# A minibinder against a UBP-type domain-containing protein

Target, a UBP-type domain-containing protein or one domain of it: MSECPHVLDLPRPEPERLSDTCLVCRAEGTHPVQLRICLTCGHVGCCDSSPGRHASHHSQQEGHPVMRTLEHGESWRWCFADGSIV

Starting binder, 70 residues: DEEIKEFFKEFSKEFGGDPGDMYYKFKEYAKENPDSEIVRKFKKLLDKHPEAFKEFFSPNKLKELYRLLN

This is the structural model for those sequences.
Amino acid sequence: MSECPHVLDLPRPEPERLSDTCLVCRAEGTHPVQLRICLTCGHVGCCDSSPGRHASHHSQQEGHPVMRTLEHGESWRWCFADGSIV
Amino acid sequence: DEEIKEFFKEFSKEFGGDPGDMYYKFKEYAKENPDSEIVRKFKKLLDKHPEAFKEFFSPNKLKELYRLLN
């Protein structure tokens, strides 16, 4: 089974990012290591290697399981619910 | 490609995180466990599919992984 059902629910086209950085990190005074964009709503959150882990917290809080990396030179998507590349 | 996706899923199940998080965790783990099965599996996949990993790691990260594993 290679297709994640959560990908089927994503908006088309993909939302534009809502910010250039993780605004919650800025509000809390923490540093993002890498950024992710939520493919449901465009929220920009920091990765789990960051103190804030705001991308995974957003996924948990809003029920938006699919994100894309914003790391320069990389092009993968991830599903938090399936724990896999999608 | 399926082997690579399966590897990332396996790594995430054991260590947590997405491919970007795995890069940082793998660097630390491989220093302490150079002969472990998951490190040897990653090295084999990197040698077998060098172009496919460009989707998941920037050029600088790939250089660092090659230095660490070879």
């Amino acid at each position: 089974m290679s297709e994640c059902p959560h990908v089927l629910d994503l908006p088309r086209p993909e939302p534009e990012r809502l910010s250039d950085t993780c605004l919650v990190c800025r509000a809390e005074g923490t540093h993002p290591v890498q950024l992710r964009i939520c493919l449901t709503c465009g929220h920009v959150g920091c990765c789990d290697s960051s103190p804030g882990r705001h991308a995974s917290h957003h996924s948990q809080q809003e029920g938006h399981p699919v994100m894309r990396t914003l790391e320069h030179g990389e092009s993968w998507r991830w599903c938090f619910a399936d724990g896999s590349i999608v | 490609d399926e082997e690579i996706k399966e590897f990332f899923k396996e790594f995430s199940k054991e260590f947590g995180g997405d491919p970007g998080d795995m890069y940082y965790k793998f660097k630390e783990y491989a220093k302490e466990n150079p002969d472990s099965e998951i490190v040897r599996k990653f090295k084999k996949l990197l040698d077998k599919h060098p172009e496919a990993f460009k989707e998941f790691f920037s050029p600088n990260k790939l250089k660092e992984l090659y230095r660490l594993l070879n």

The target site combines strands bearing Arg36 and the hydrophobic Met67, Trp76, Trp78 and Ile85 with loops bearing Val33, Gln34, Asp48, Ser49 and the stretch from Glu71 to Ser75. The binder lays helix 1, Asp18 and Pro19 against the strands, while helix 2 and the junction of helices 3 and 4 reach the loops. All structures and outcomes here are computed predictions, with no experimental test behind them. Each variant is built on and compared with the current lead, initially the starting binder.

## Helices 1 and 2 and the loop between them

The first variant is Y24V/E55A. Binder Tyr24 rests against target Val33, and binder Glu55 shares a backbone-to-backbone hydrogen bond with target Ser75. Applied to the current lead, the pair is predicted to disfavor binding and is dropped. Val24 meets target Ser49 instead, and Ala55 loses the hydrogen bond. Valine may lack the reach of tyrosine, though either edit could be responsible.

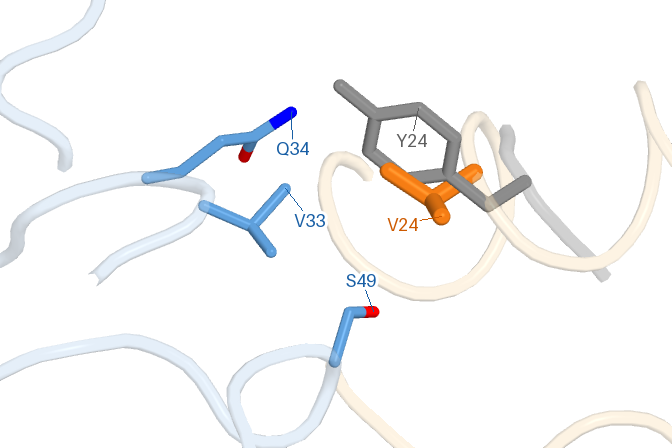
Y24V near target Val33, Gln34 and Ser49, with the old side chain gray, the new one orange and target residues blue. The close-ups each come from a single predicted structure, whose polar contacts are dashed; the text follows the consensus of the predictions, so the two can differ.

D18A/Y24D changes Tyr24 again, along with binder Asp18, which forms a salt bridge with target Arg36 and lies against Met67, Trp76 and Trp78. When this variant is modeled, the complex is greatly destabilized. Ala18 keeps only the tryptophan contacts, and Asp24 finds no lasting partner. Binder Asp21 takes over the bridge to Arg36, which apparently cannot make up for the losses.

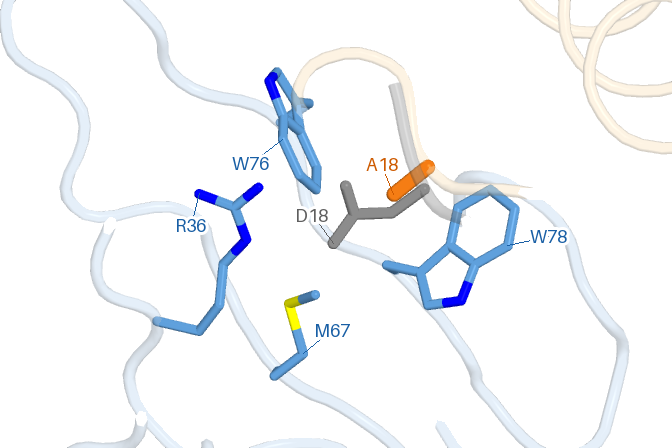
D18A with target Arg36, Met67, Trp76 and Trp78.

E2H/S12N alters helix 1, where binder Glu2 grazes target Ser2 and binder Ser12 sits against target Trp78. Predicted binding after these edits is better than that of the current lead, and both are carried forward. His2 has no persistent target contact, while Asn12 stays on Trp78. Its larger amide might fit the indole ring better, but the contacts show no clear cause.

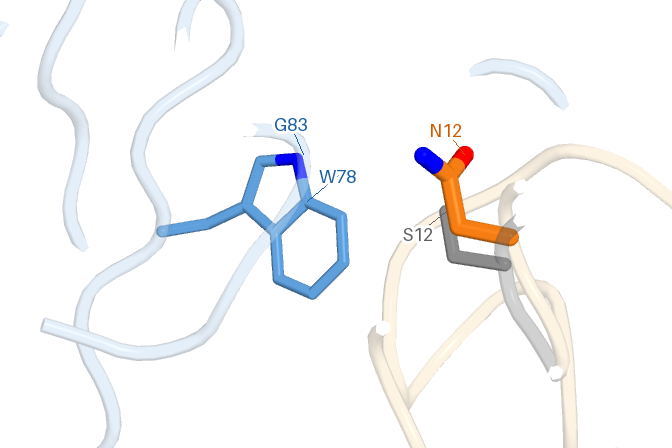
S12N with target Trp78 and Gly83.

F8N/K9Y/D18N replaces binder Phe8 and Lys9, which touch target Ile85 and Ser84 respectively, and the salt-bridging Asp18. Applied to the current lead, it strongly disfavors binding in the model. The binder shifts, Asn8 and Tyr9 disengage, and Asn18 loses target Arg36 and Met67. Asparagine has roughly the shape of aspartate without its charge, so a lost ion pair may add to the lost hydrophobic contact.

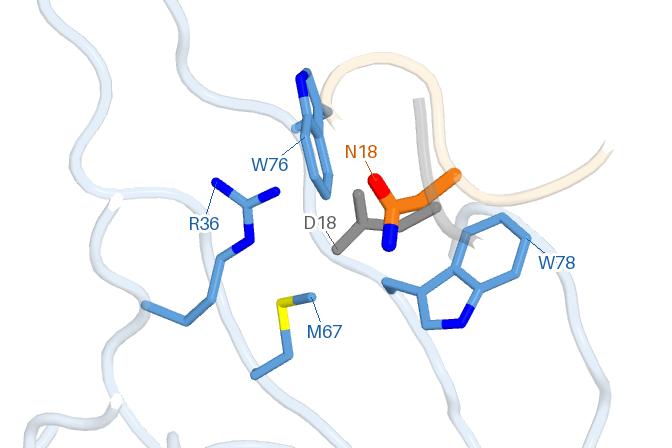
D18N beside target Arg36, Met67, Trp76 and Trp78.

In P19T/E55W/F57Y, the binder residues replaced are Pro19, nestled among target Trp76, Trp78 and Ile85; Glu55, bonded to target Ser75; and Phe57, which brushes target Glu74. The modeled complex is much less stable. Thr19 misses Trp78, Trp55 lacks the backbone bond, and Tyr57 remains marginal. Proline's compact, rigid ring probably suits both the hydrophobic patch and the start of helix 2, although its contribution is not isolated.

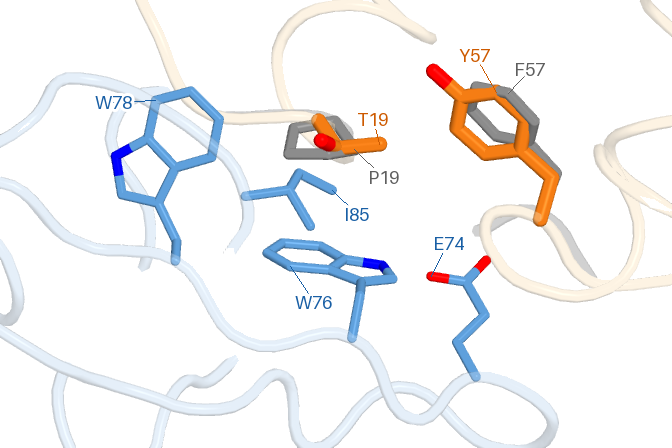
P19T and F57Y with target Glu74, Trp76, Trp78 and Ile85.

D21V/E55W repeats the tryptophan edit and replaces binder Asp21, which hydrogen-bonds to the side chain and backbone of target Ser49 while lying near the like-charged Asp48. Computed binding is far worse than that of the current lead. The binder moves, Val21 meets target Cys47 and Asp48, and helix 1 loses contacts along the strands. Any relief of charge repulsion seems outweighed by the lost bonds to target Ser49 and Ser75.

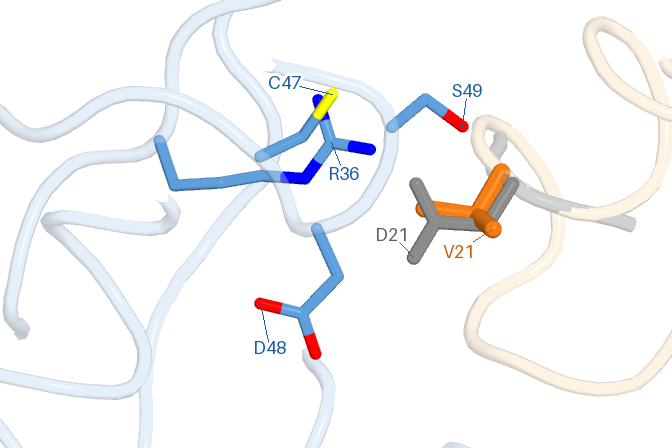
D21V with target Arg36, Cys47, Asp48 and Ser49.

G17Y/Y24L changes binder Gly17, a loop residue at the edge of target Trp78, and Tyr24, which in this lead touches target Val33 and Gln34. The pair is predicted to disfavor binding. Leu24 keeps both partners and Tyr17 gains none, while binder Lys9 and Asn12 lose their contacts and Glu55 its backbone bond. Replacing a flexible glycine may change how the binder sits.

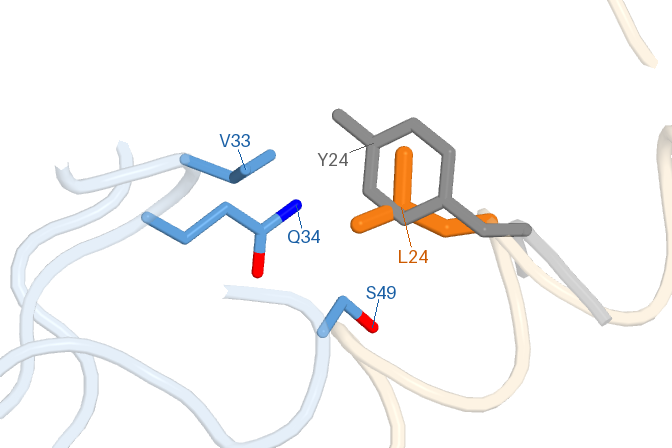
Y24L with target Val33, Gln34 and Ser49.

K9H/G17I changes the same glycine and binder Lys9, which leans on target Ser84. When it is modeled, the complex is strongly destabilized. His9 only skims Ser84, and Ile17 hardly reaches target Trp78. These small contact changes do not explain so large a loss, though a beta-branched residue could strain the loop.

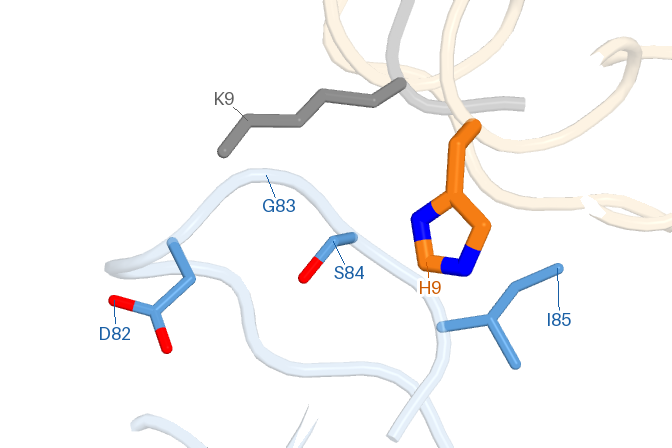
K9H with target Asp82, Gly83, Ser84 and Ile85.

## Around the target's two tryptophans

K5I/D18M/P19Y/E55S replaces binder Lys5, on target Ile85; Asp18 and Pro19, on the target tryptophans; and Glu55, on target Ser75. Applied to the current lead, it is expected to disfavor binding heavily. The model finds no reliable placement for the binder, so new contacts cannot be assigned. Removing the charge at 18 while enlarging 19 plausibly spoils the central fit.

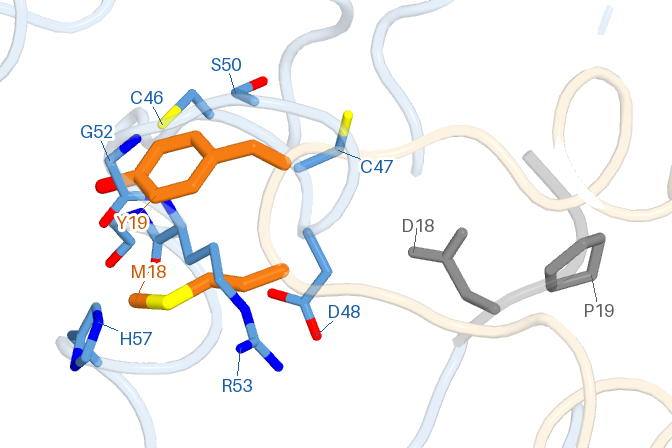
P19Y and D18M laid onto the earlier design's pose, with target residues including Cys47, Asp48, Arg53 and His54.

F8M/D18P/E55L/F56L revisits binder Phe8, Asp18 and Glu55 and adds Phe56, which lies against target Trp76 and Ile85 and bonds to Trp76 through its backbone. The modeled complex is severely destabilized, and its geometry is uncertain. Proline cannot pair with target Arg36 and restricts the loop backbone, while the loss of two aromatic rings may thin the hydrophobic contact.

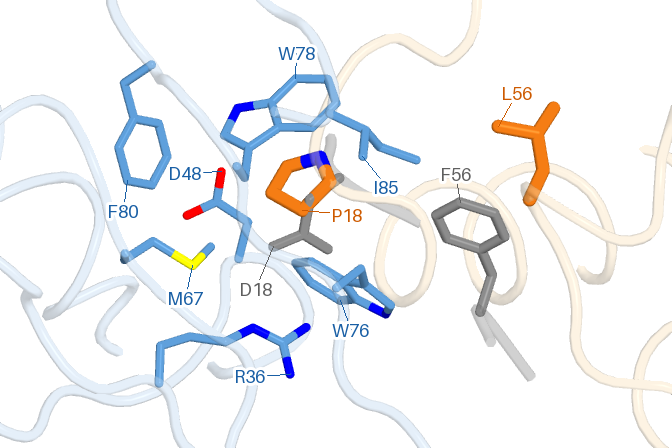
D18P and F56L with target residues including Arg36, Trp76, Trp78 and Ile85.

G17Y/D18Q/P19F/F56Y changes three consecutive binder residues near target Trp78, together with Phe56 on target Trp76 and Ile85. Predicted binding falls far below that of the current lead. No trustworthy arrangement emerges. Three larger side chains in a row may distort the approach to helix 2, but no single edit can be blamed.

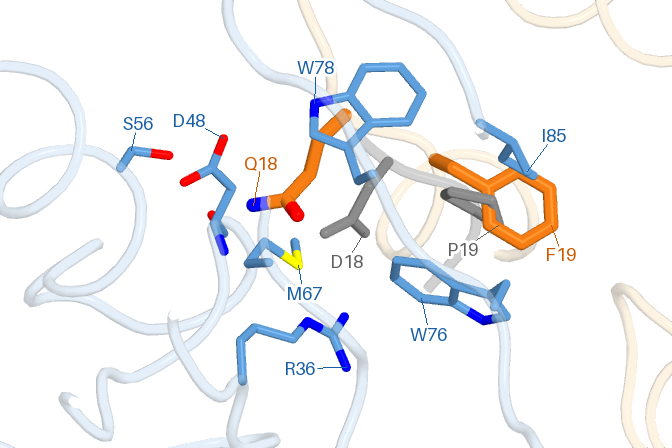
D18Q and P19F with target residues including Arg36, Met67, Trp76 and Trp78.

G20I/F56R/F57S replaces both neighboring binder phenylalanines and Gly20, which lightly touches target Gln34, Arg36 and Trp76. In the model, these edits strongly disfavor binding and leave the binder's position unresolved. Isoleucine may crowd a close approach, and arginine puts a charge where a ring had covered target Trp76 and Ile85.

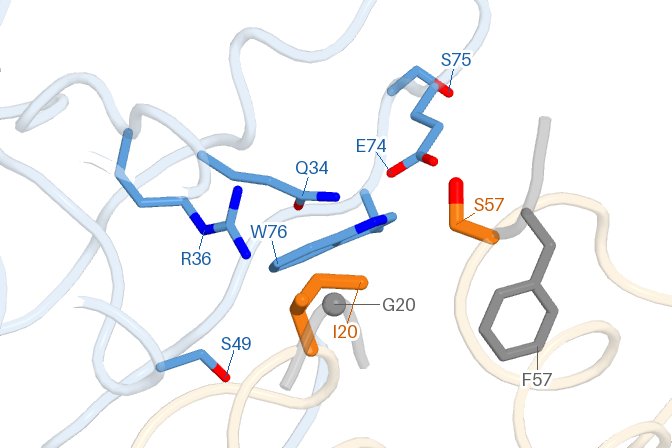
G20I and F57S with target residues including Gln34, Arg36, Glu74 and Trp76.

F8M/D18W/G20E/S58K alters binder Phe8, Asp18 and Gly20 over the strands, plus Ser58, whose backbone bonds to target Glu74. When it is modeled, the complex is greatly destabilized. No dependable contacts can be read. Added bulk at 18 and 20, with the original salt bridge removed, is a possible cause.

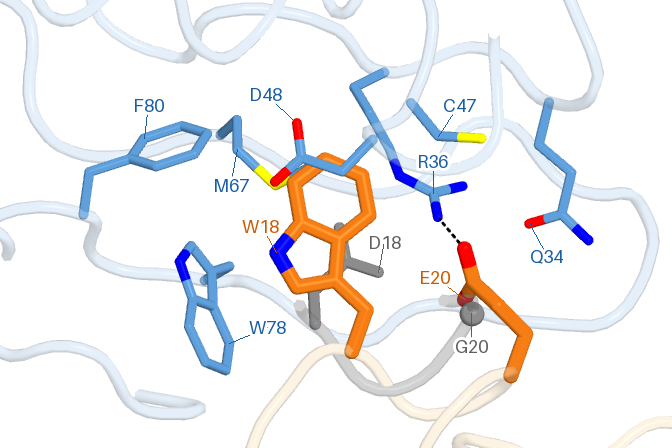
D18W and G20E with target residues including Gln34, Arg36, Asp48 and Trp78.

F8L/D18Y/D21H/F56H replaces the two binder rings on target Ile85 and the two aspartates that engage target Arg36 and Ser49. Binding is predicted to be much worse than that of the current lead. Again the binder cannot be placed with confidence, perhaps because polar and hydrophobic anchors change together.

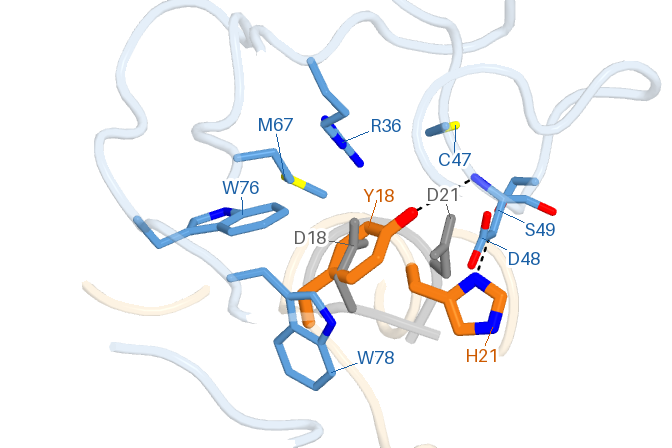
D18Y and D21H with target residues including Arg36, Asp48, Ser49 and Trp76.

## Helix 3, the rim and the supporting scaffold

F15V/P50R/E55K/F56Y combines two binder positions without steady target contact, Phe15 and Pro50, with Glu55 on target Ser75 and Phe56 on target Trp76 and Ile85. Applied to the current lead, it is predicted to favor binding, and all four edits are kept. Lys55 preserves the bond to Ser75, and Tyr56 keeps both packing partners, though not the backbone bond to Trp76. The added positive charge may complement the target's acidic loop, and removing proline may steady helix 3. F56Y also appeared in a variant that fared badly, which suggests that its companions caused that loss.

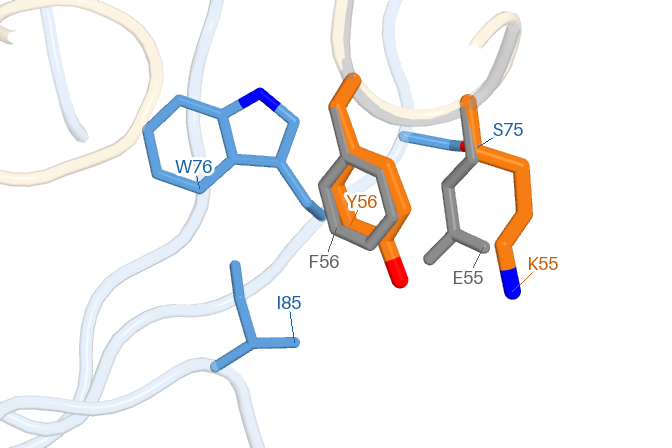
F56Y and E55K with target Ser75, Trp76 and Ile85.

G20S/K61R changes binder Gly20, close to target Gln34 and Arg36, and Lys61 in helix 4, which forms salt bridges with target Glu71 and Glu74. The modeled complex is strongly destabilized. Arg61 retains both bridges and Ser20 gains hydrogen bonds to Gln34 and Arg36, but binder Asp18 loses its packing against target Met67, as does Asp21 against target Asp48. Even a small side chain at 20 may disturb its neighbors, although the arginine could also contribute.

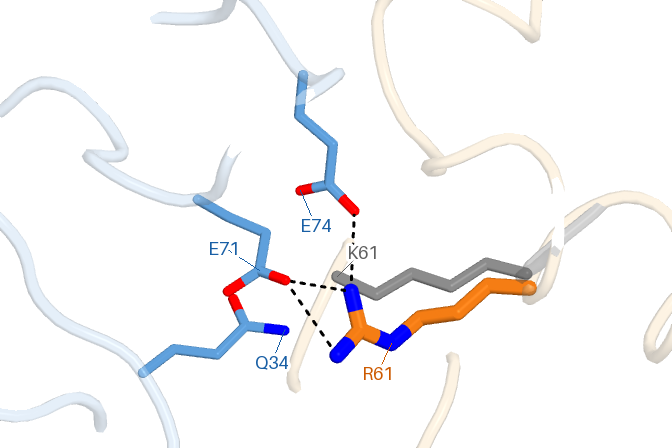
K61R with target Gln34, Glu71 and Glu74.

F11W/E37Y/A52R changes binder Phe11 in helix 1 and Glu37 and Ala52 in helix 3, none of which steadily touches the target. Computed binding is better than that of the current lead, and this variant takes its place. The new side chains also stay off the target, while binder Asp21 stops packing against target Asp48 and binder Tyr24 leaves target Gln34. The contacts do not explain the gain, which might come from the binder's internal packing or overall charge.

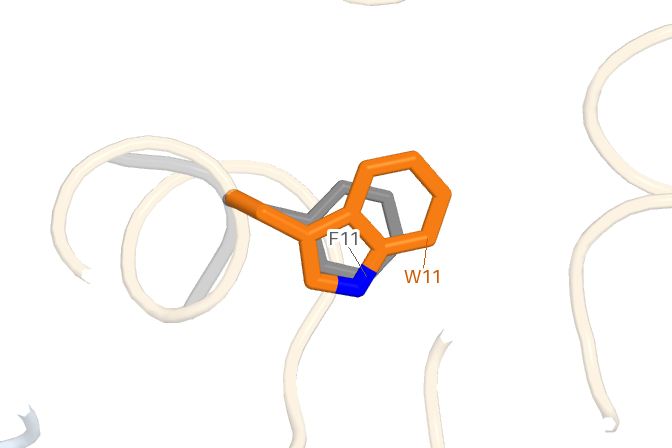
F11W, with no target residue near enough to be drawn.

F8I/N12L/D21R/Y56M replaces binder Phe8 and Tyr56, both on target Ile85, along with Asn12 on target Trp78 and Asp21 on target Ser49. Applied to the current lead, it is predicted to disfavor binding sharply. Ile8 and Leu12 maintain hydrophobic contacts, but Met56 only grazes the surface. Arg21 loses the hydrogen bonds to Ser49 and approaches target Arg53, so the charge reversal probably trades one repulsion for another.

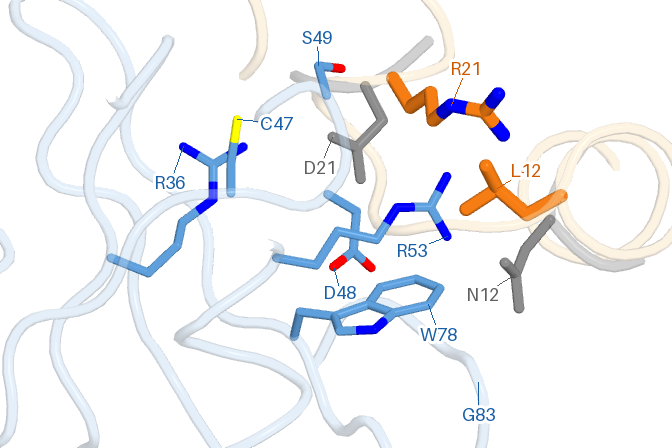
D21R and N12L with target residues including Asp48, Ser49, Arg53 and Trp78.

D18W/K55M replaces binder Asp18, paired with target Arg36, and Lys55, bonded through its backbone to target Ser75. When it is modeled, the complex is greatly destabilized. Met55 keeps that bond, and Trp18 spreads over a wider surface that includes target Cys47, Asp48 and Phe80, but the salt bridge is gone. Broader contact seems a poor substitute for the ion pair, although losing the charge at 55 may matter too.

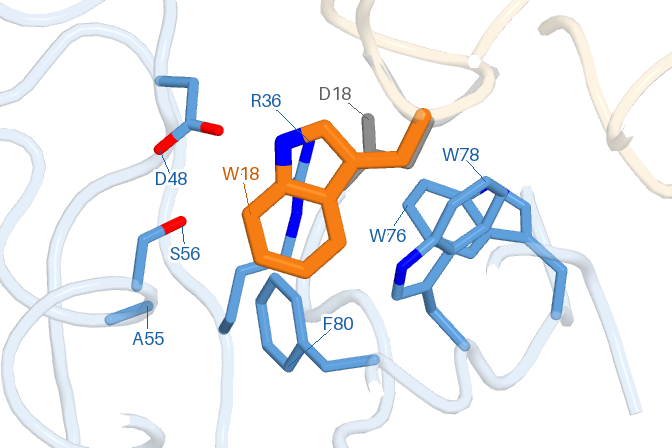
D18W with target residues including Arg36, Asp48, Trp76, Trp78 and Phe80.

## The whole interface

The best design combines E2H/S12N, F15V/P50R/E55K/F56Y and F11W/E37Y/A52R. It is predicted to bind far better than the starting binder, and its interface is modeled with confidence.

Final binder: DHEIKEFFKEWNKEVGGDPGDMYYKFKEYAKENPDSYIVRKFKKLLDKHRERFKKYFSPNKLKELYRLLN

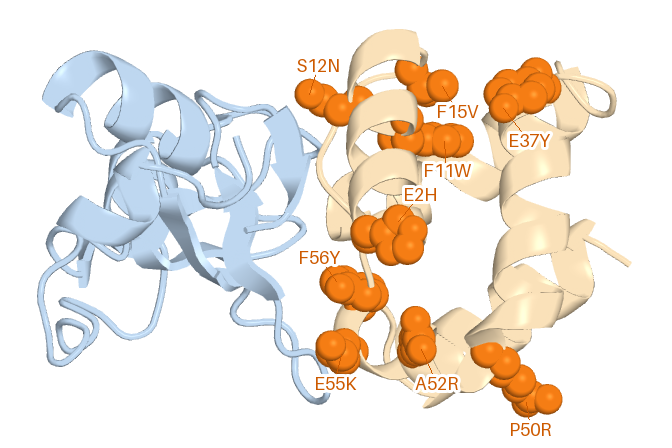
The final complex, with the target pale blue, the binder pale orange and side chains that differ from the start as orange spheres.

The predictions favor a binder centered on a short acidic side chain at 18, paired with target Arg36, and a compact proline at 19, against target Trp76, Trp78 and Ile85. Every variant that replaces either is predicted to bind far worse, though always in company with other edits. Around this center they favor aromatic rings at binder positions 8 and 56 on target Ile85, lysines at 5 and 9 along the same strand, Asn12 on target Trp78 and Tyr24 on target Val33.

At the polar rim, the favored binder keeps Asp21 hydrogen-bonded to target Ser49, the backbones of 55 and 58 bonded to target Ser75 and Glu74, and Lys61 paired with target Glu71 and Glu74. The predictions argue against enlarging binder Gly17 or Gly20, exchanging either central aspartate for bulk, or giving up the ring at 56. The predicted gains come from sets of edits that leave the center intact, adjust the rim and scaffold, and make the binder less acidic.